Nanobody variants against a DUF559 domain-containing protein

The target is a DUF559 domain-containing protein from Sphingomonadales.

Target sequence: MSLPEVLLRQELRKKAAGARFRRQHPMGPYILDFYCAEAKLVIEVDGISHDMGDRAERDEARDAWLKEQGLKVHRISAKDVLRDPVAVADSIRRLCEERG

Starting nanobody, numbered sequentially along its chain: AVQLQASGGGFVQPGGSLRLSCAASGFTSLIKATGWFRQAPGKEREFVSAINWNDGTTYYADSVKGRFTISRDNSKNTVYLQMNSLRAEDTATYYCAATLISPSDPRGPRNYAYWGQGTQVTVSS

Predicted structure:
């Protein structure tokens, strides 16, 4: 896991009341950075080194497949996580708890 | 956490104007977008307007386009909704909302993590 992912995981564990996140969760042909089953929510941290060339095309296919599974995908900048992982984690928790 | 305070509602006659304010505090440097939503009694919450904090792009529901203008004052972390040519059907509680995650669809309320308590707008003769 990258440094932004480690920081976000640590903060999400602190805010686990009511919502549980799985990290590096396998789903179909994909591995999801963070996944909350209760909210059907996928959180992807952008800026990780594994995406250099055809990111837009891969992201579209990944997003379309995940949407077909009934999942909502939110992408978060690695820069924002590094700048304030507490705030990012708080935002994610609220999205999960509201469920809409 | 981001805290939002919506204000500026009130009672106004048809054709009148009001300006709503949404003041943000907390993690304001991470805010990516602010949206306005409204809900009349017995109706579902509906999108009104939104502004992207990064590029200033504005969005409007068809029902308010041309009458409402959204704007942002960076120095006060405040977003405004100028409502002109008000009609009875604009009567609702208006909520501002903010997200720290760039929304793929700024019109969807489920894309916003933080919500103000709302301010009442009543348009009646």
């Amino acid at each position: 896991m990258s440094l932004p992912e480690v920081l976000l995981r640590q903060e999400l564990r602190k805010k686990a009341a009511g919502a549980r996140f799985r990290r590096q969760h396998p789903m179909g042909p994909y591995i999801l950075d963070f996944y909350c089953a209760e909210a059907k929510l996928v959180i992807e941290v952008d800026g990780i080194s594994h995406d250099m060339g055809d990111r837009a095309e891969r992201d579209e296919a990944r997003d379309a497949w995940l949407k077909e599974q009934g999942l909502k995908v939110h992408r978060i900048s690695a820069k924002d996580v590094l700048r304030d992982p507490v705030a990012v984690a708080d935002s994610i928790r609220r999205l999960c708890e509201e469920r809409g | 956490a981001v805290q939002l305070q919506a204000s500026g509602g009130g009672f106004v006659q048809p054709g009148g104007s009001l300006r709503l304010s949404c003041a943000a505090s907390g993690f304001t440097s991470l805010i990516k977008a602010t949206g306005w939503f409204r809900q009349a009694p017995g109706k579902e919450r509906e999108f009104v307007s939104a502004i992207n904090w990064n590029d200033g792009t504005t969005y409007y529901a068809d029902s308010v386009k041309g009458r409402f203008t959204i704007s942002r004052d960076n120095s006060k972390n405040t977003v405004y909704l100028q409502m002109n040519s008000l009609r009875a059907e604009d009567t609702a509680t208006y909520y501002c909302a903010a997200t720290l995650i760039s929304p793929s669809d700024p019109r969807g309320p489920r894309n916003y993590a933080y919500w103000g308590q709302g301010t009442q707008v009543t348009v009646s003769s």

Every complex here is a computed model, and every binding outcome is a prediction drawn from such models, not a measurement.

What happens if the binder takes L30K in CDR1 and L100Y in CDR3? The variant is predicted to bind more weakly than the start, which remains our reference. L30 rests against the target's D80 and R83, and L100 against its A87 and S91. With both replaced, the binder cannot be placed reliably, and we cannot divide the blame.

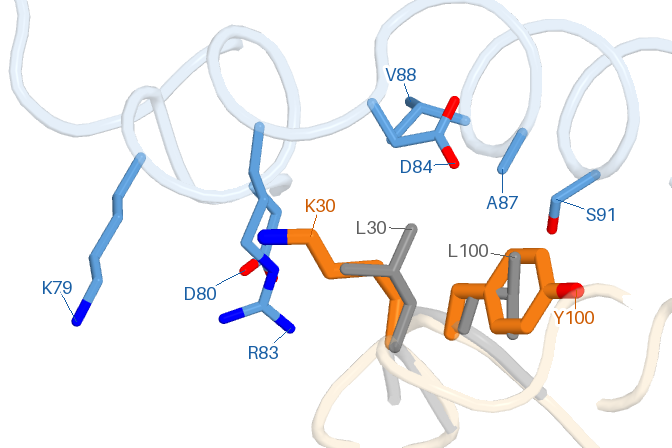
L30K and L100Y overlaid on the reference pose near target D80, R83, A87 and S91, with old side chains gray, new ones orange and target residues blue. Throughout, dashed lines are the polar contacts of just the one model drawn; the text follows the consensus of the predictions, so the two can differ.

What about R110T in CDR3? This edit is predicted to be neutral, and the reference stays. The arginine lies against target R99 and hydrogen-bonds to its backbone. Threonine bonds to target K72 instead, while binder I101 gains contact with target R75, so the gains plausibly offset the loss.

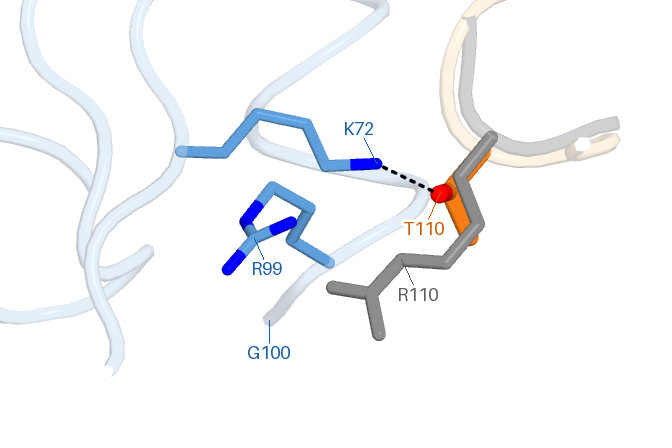
R110T beside target K72 and R99.

Suppose we combine S29R in CDR1 with N111R, Y112V and Y114N in CDR3? The variant ranks worse. In the reference, S29 makes a backbone hydrogen bond to target R83, and N111 and Y112 only graze the target. Y114 hydrogen-bonds to target D90 and the S91 backbone and leans on R94. Losing that tyrosine could be costly, but the edits come together and yield no dependable model.

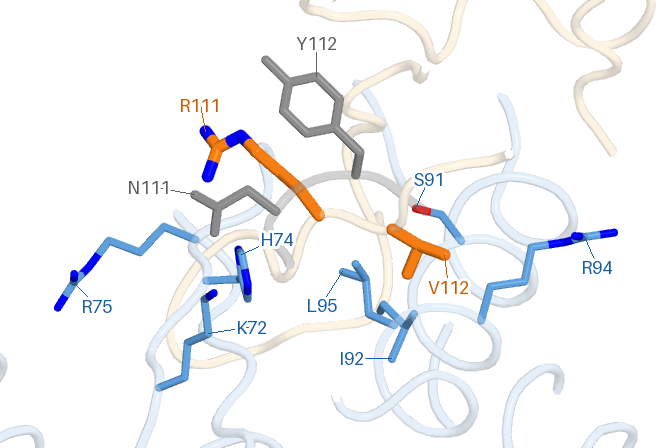
N111R and Y112V overlaid on the reference pose near target K72, H74 and L95.

How does N111L fare alone? It is predicted to be harmful. The asparagine only brushes target K72, H74 and L95, and the leucine variant has no settled pose, so the contacts do not explain the result.

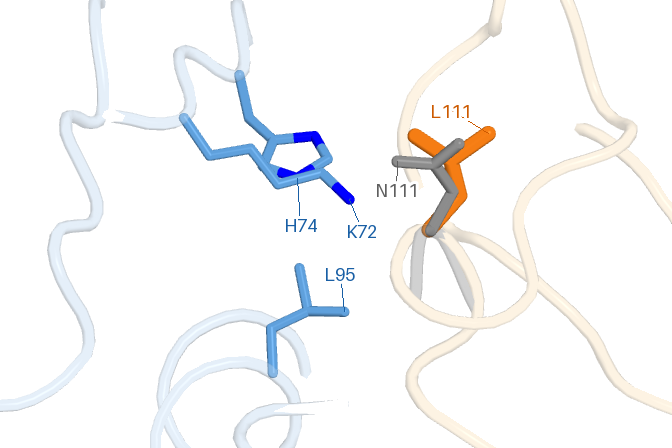
N111L overlaid on the reference pose beside target K72, H74 and L95.

What does L100A do? This variant is inferior by the score. Leucine covers A87 and S91 on a target helix, and alanine is probably too short to do the same, although the variant's placement is uncertain.

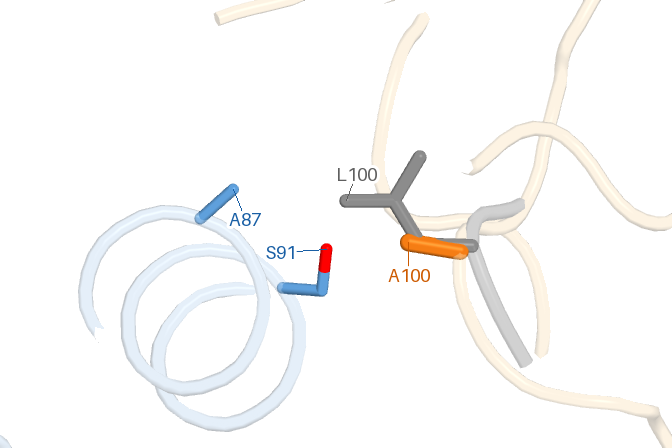
L100A beside target A87 and S91.

And L30V, which exchanges one aliphatic side chain for another? Binding is predicted to be weaker. Leucine lies against target D80 and R83, a reminder that charged residues also offer carbon surfaces. Valine is shorter and branches nearer the backbone, so it may miss them, but we have no trustworthy pose to check.

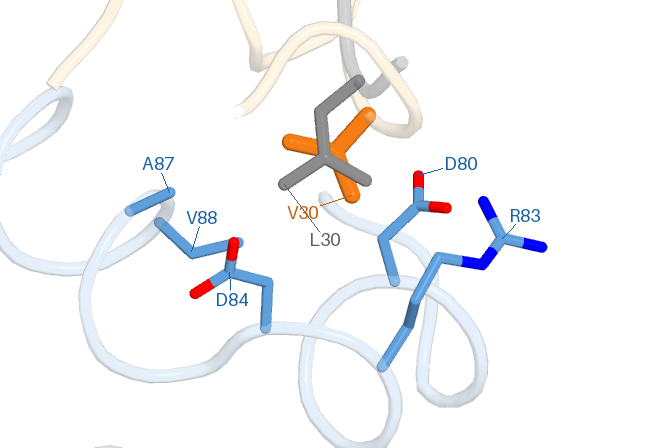
L30V near target D80, R83 and D84.

What follows from A113W in CDR3? The edit is predicted to be deleterious. Alanine nestles against S91, R94 and L95 of the target helix. No convincing complex emerges with tryptophan, whose large ring probably lacks room where the chains approach so closely.

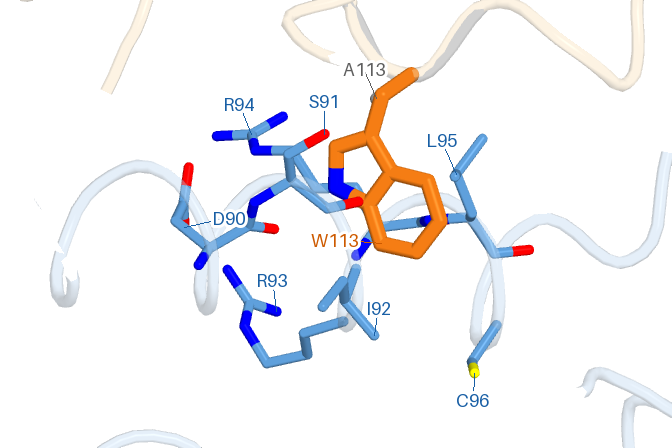
A113W overlaid on the reference pose near target S91, R94 and L95.

How about tryptophan elsewhere, as L100W? It ranks worse, leaving the start as the reference. The leucine's fit against target A87 and S91 gives way to an uncertain pose. Since both alanine and tryptophan lose ground as single edits, this site seems to prefer a medium-sized hydrophobic side chain.

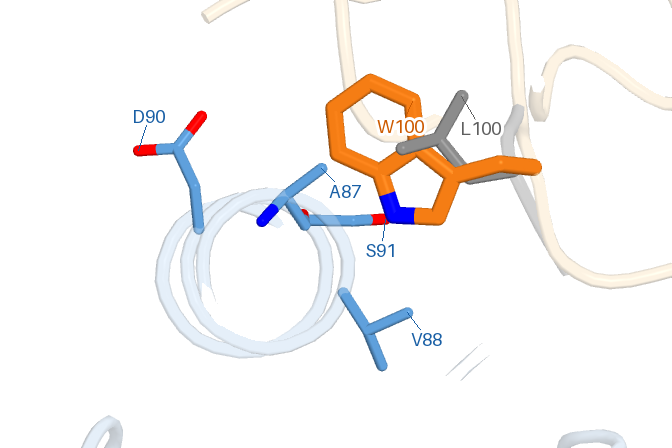
L100W overlaid on the reference pose near target A87, V88 and S91.

What if we reverse a charge with R110D? The variant is predicted to bind more tightly and becomes the reference. Arginine, despite its hydrogen bond, puts a positive charge beside target R99. Aspartate forms salt bridges with both R99 and K72 of the target. Because uncharged threonine makes little difference here, the gain likely comes from adding attraction more than from removing repulsion.

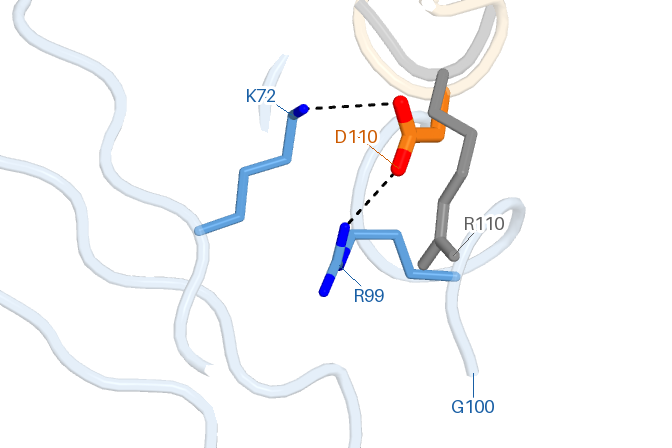
R110D beside target K72 and R99.

With D110 in place, what do S104I and N111D do in CDR3? Together they are predicted to be harmless but no improvement, and neither is kept. Serine scarcely reaches target V73, whereas isoleucine contacts V73 and H74. At 111, a hydrogen bond to target K72 becomes a salt bridge, but binder D110 loses its own bridge to that lysine. The neighboring acids may simply compete for one partner.

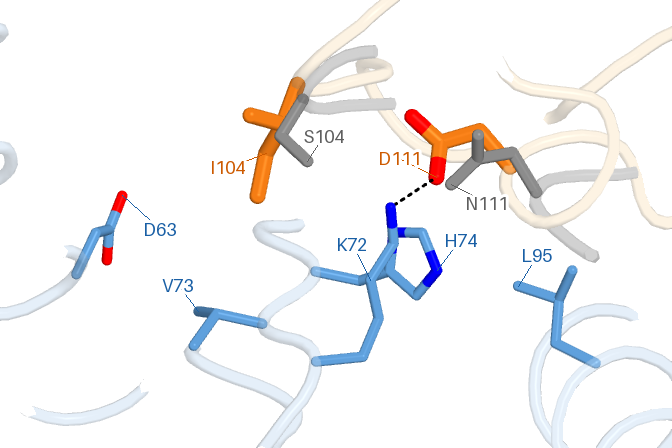
S104I and N111D near target K72, V73 and H74.

Where do L30E, D55S, D110S and N111S take us? This variant ranks far worse and cannot be positioned with confidence. It gives up D110's salt bridges and N111's hydrogen bond to target K72, while D55 in CDR2 has no lasting contact to lose. L30 sits against target D80, R83 and D84, so glutamate there might be repelled by the aspartates, though no edit is isolated.

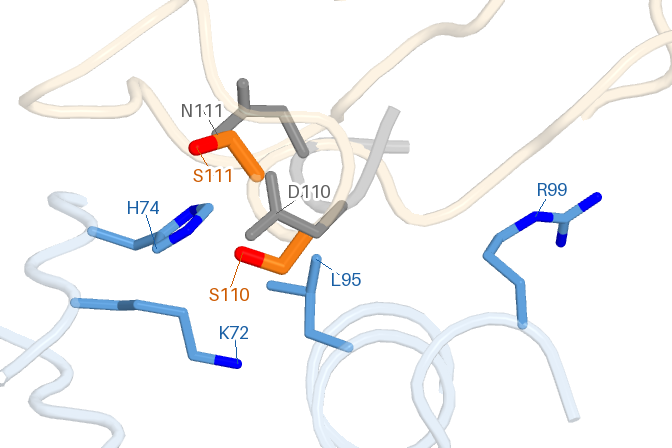
D110S and N111S near target K72, H74 and R99.

What of L30K paired with D110Y? The pair is predicted to bind far more weakly, so the R110D design remains the reference. Leucine's packing around target R83 and aspartate's bridges to target K72 and R99 are surrendered together. Disturbing both loops may explain the size of the drop, but the new side chains have no reliable placement.

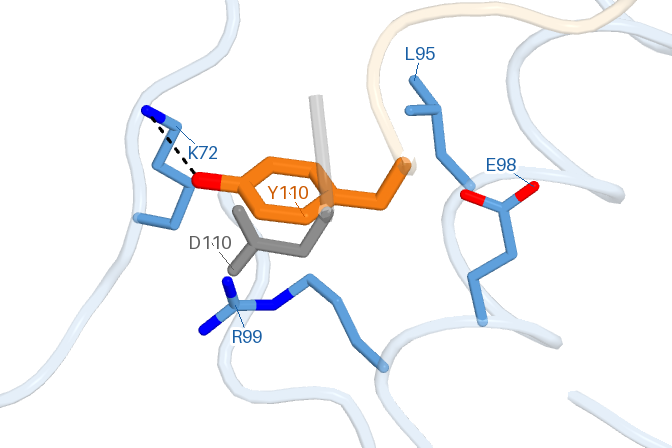
D110Y near target K72, E98 and R99.

Now, what comes of T99N, I101L, D110G and N111S, all in CDR3? The variant is far superior by the score, and all four edits enter the reference. Binder T99 has no steady partner, whereas N99 hydrogen-bonds to target H74 and S91 and touches L95. L101 keeps isoleucine's contacts with the target strand at H74, R75 and I76, and also reaches I43 and I92. Binder L100 gains a backbone hydrogen bond to target S91, while S104 meets target D63 and pairs its backbone with that of V73.

Meanwhile, G110 and S111 only skim the surface, without the earlier salt bridges and hydrogen bond. A better-seated loop appears to outweigh those losses, though no single edit can claim the credit.

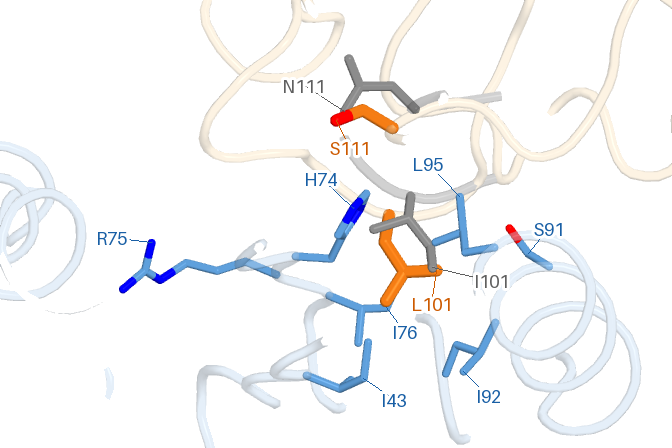
I101L and N111S near target I43, H74, I76, I92 and L95.

How does this reference respond to N99W and L101Q? The combination is predicted to be strongly deleterious. The binder adopts a different pose, with W99 at the target's M1, S2 and L3, and Q101 without a stable contact. Replacing a compact hydrogen-bonding residue with a bulky ring, and a hydrophobic anchor with an amide, probably undoes the original fit.

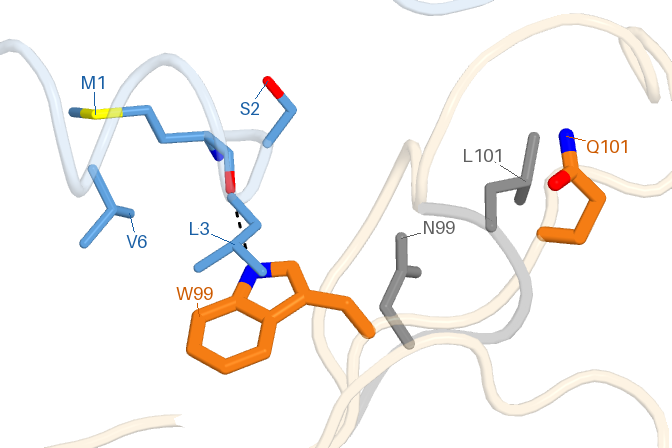
N99W and L101Q near target M1, S2 and L3, with the reference binder overlaid on the variant's pose.

What would you expect from L30E, N99T, P109A and G110S? The variant is inferior by the score and is set aside. L30's contact with target D84 gives way to a glutamate near the like-charged D80, and T99 lacks asparagine's hydrogen bonds. Position 109 stays out of steady contact. Binder S110 now meets target K72 and T28 bonds to target D84, but F27, L100 and S104 each lose an interaction. Repulsion and a loosened CDR3 may both contribute.

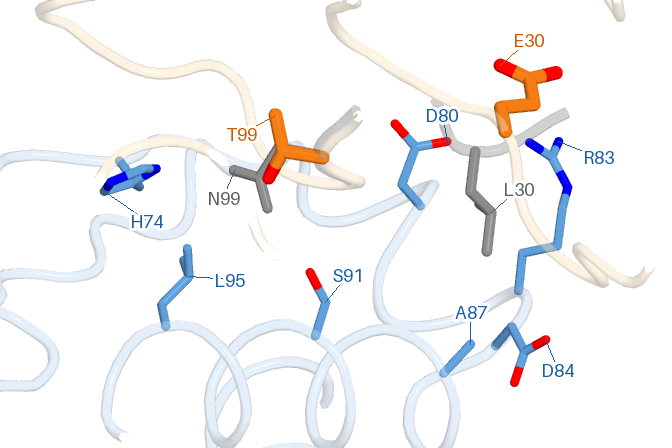
L30E and N99T near target H74, D80, D84 and S91.

And if N99T comes with L101F? Predicted binding is far weaker, and the reference holds. Phenylalanine keeps leucine's partners and adds target V88, S91 and L95. Yet T99 disengages, L100 loses its backbone bond to target S91, and S104 leaves target D63. The ring may displace the loop, or the missing asparagine may matter most. Either way, touching more residues need not mean a better fit.

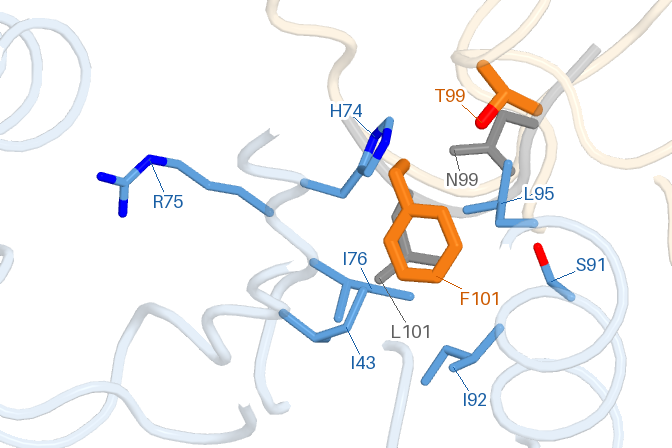
L101F and N99T near target I43, H74, S91 and I92.

What do S102T and S111N bring to CDR3? The pair is predicted to be beneficial and is carried forward. T102 preserves serine's backbone pairing with target R75. Where S111 makes only glancing contact, N111 rests on target K72 and H74 and hydrogen-bonds to the histidine. Binder D105 also gains a salt bridge to target K67. The clearer local change is at 111, but threonine may help by favoring an extended backbone.

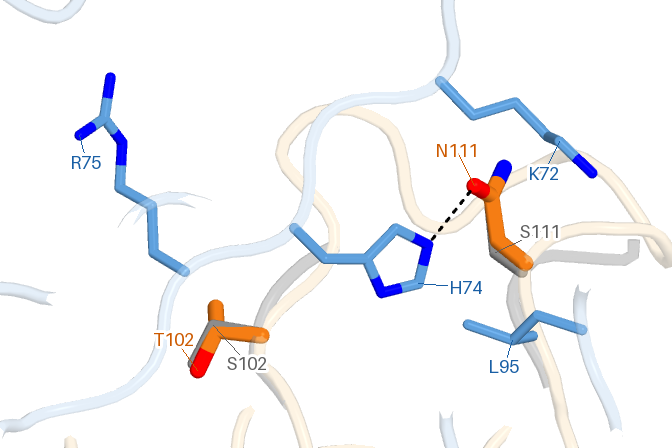
S102T and S111N near target K72, H74 and R75.

This last variant is the best overall and ranks far better than the start. It differs by T99N, I101L, S102T and R110G, with position 111 back to asparagine.

Final sequence: AVQLQASGGGFVQPGGSLRLSCAASGFTSLIKATGWFRQAPGKEREFVSAINWNDGTTYYADSVKGRFTISRDNSKNTVYLQMNSLRAEDTATYYCAANLLTPSDPRGPGNYAYWGQGTQVTVSS

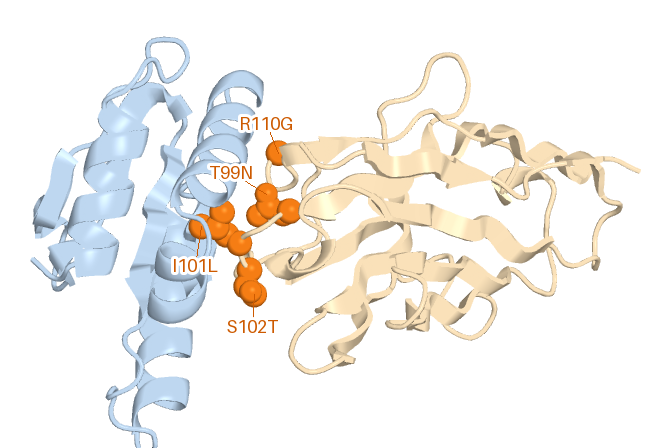
The whole final complex, with the target pale blue, the binder pale orange and side chains that differ from the start as orange spheres.

So what does this target want from a binder? The predictions favor a CDR3 that lies along the target strand from K72 to I76 and against the neighboring helix. Binder T102 and S104 supply backbone pairing, L101 reaches the hydrophobic patch around target I43, I76 and I92, and the amide of N99 links target H74 and S91. Against the helix, the models favor a medium-sized leucine at binder position 100 and a small alanine at 113, and they retain the hydrogen-bonding Y114.

Around this core, the favored binder has leucine at 30, polar asparagine at 111, and salt bridges from K32 to target D80 and from D105 to target K67. Aspartate at 110 helps in the starting loop, though the best loop carries glycine there. The predictions argue against shrinking L30, resizing L100, adding bulk at 113 or putting leucine at 111. On the less direct evidence of combined edits, they also disfavor either charge at 30 and giving up the pairing of N99 with L101.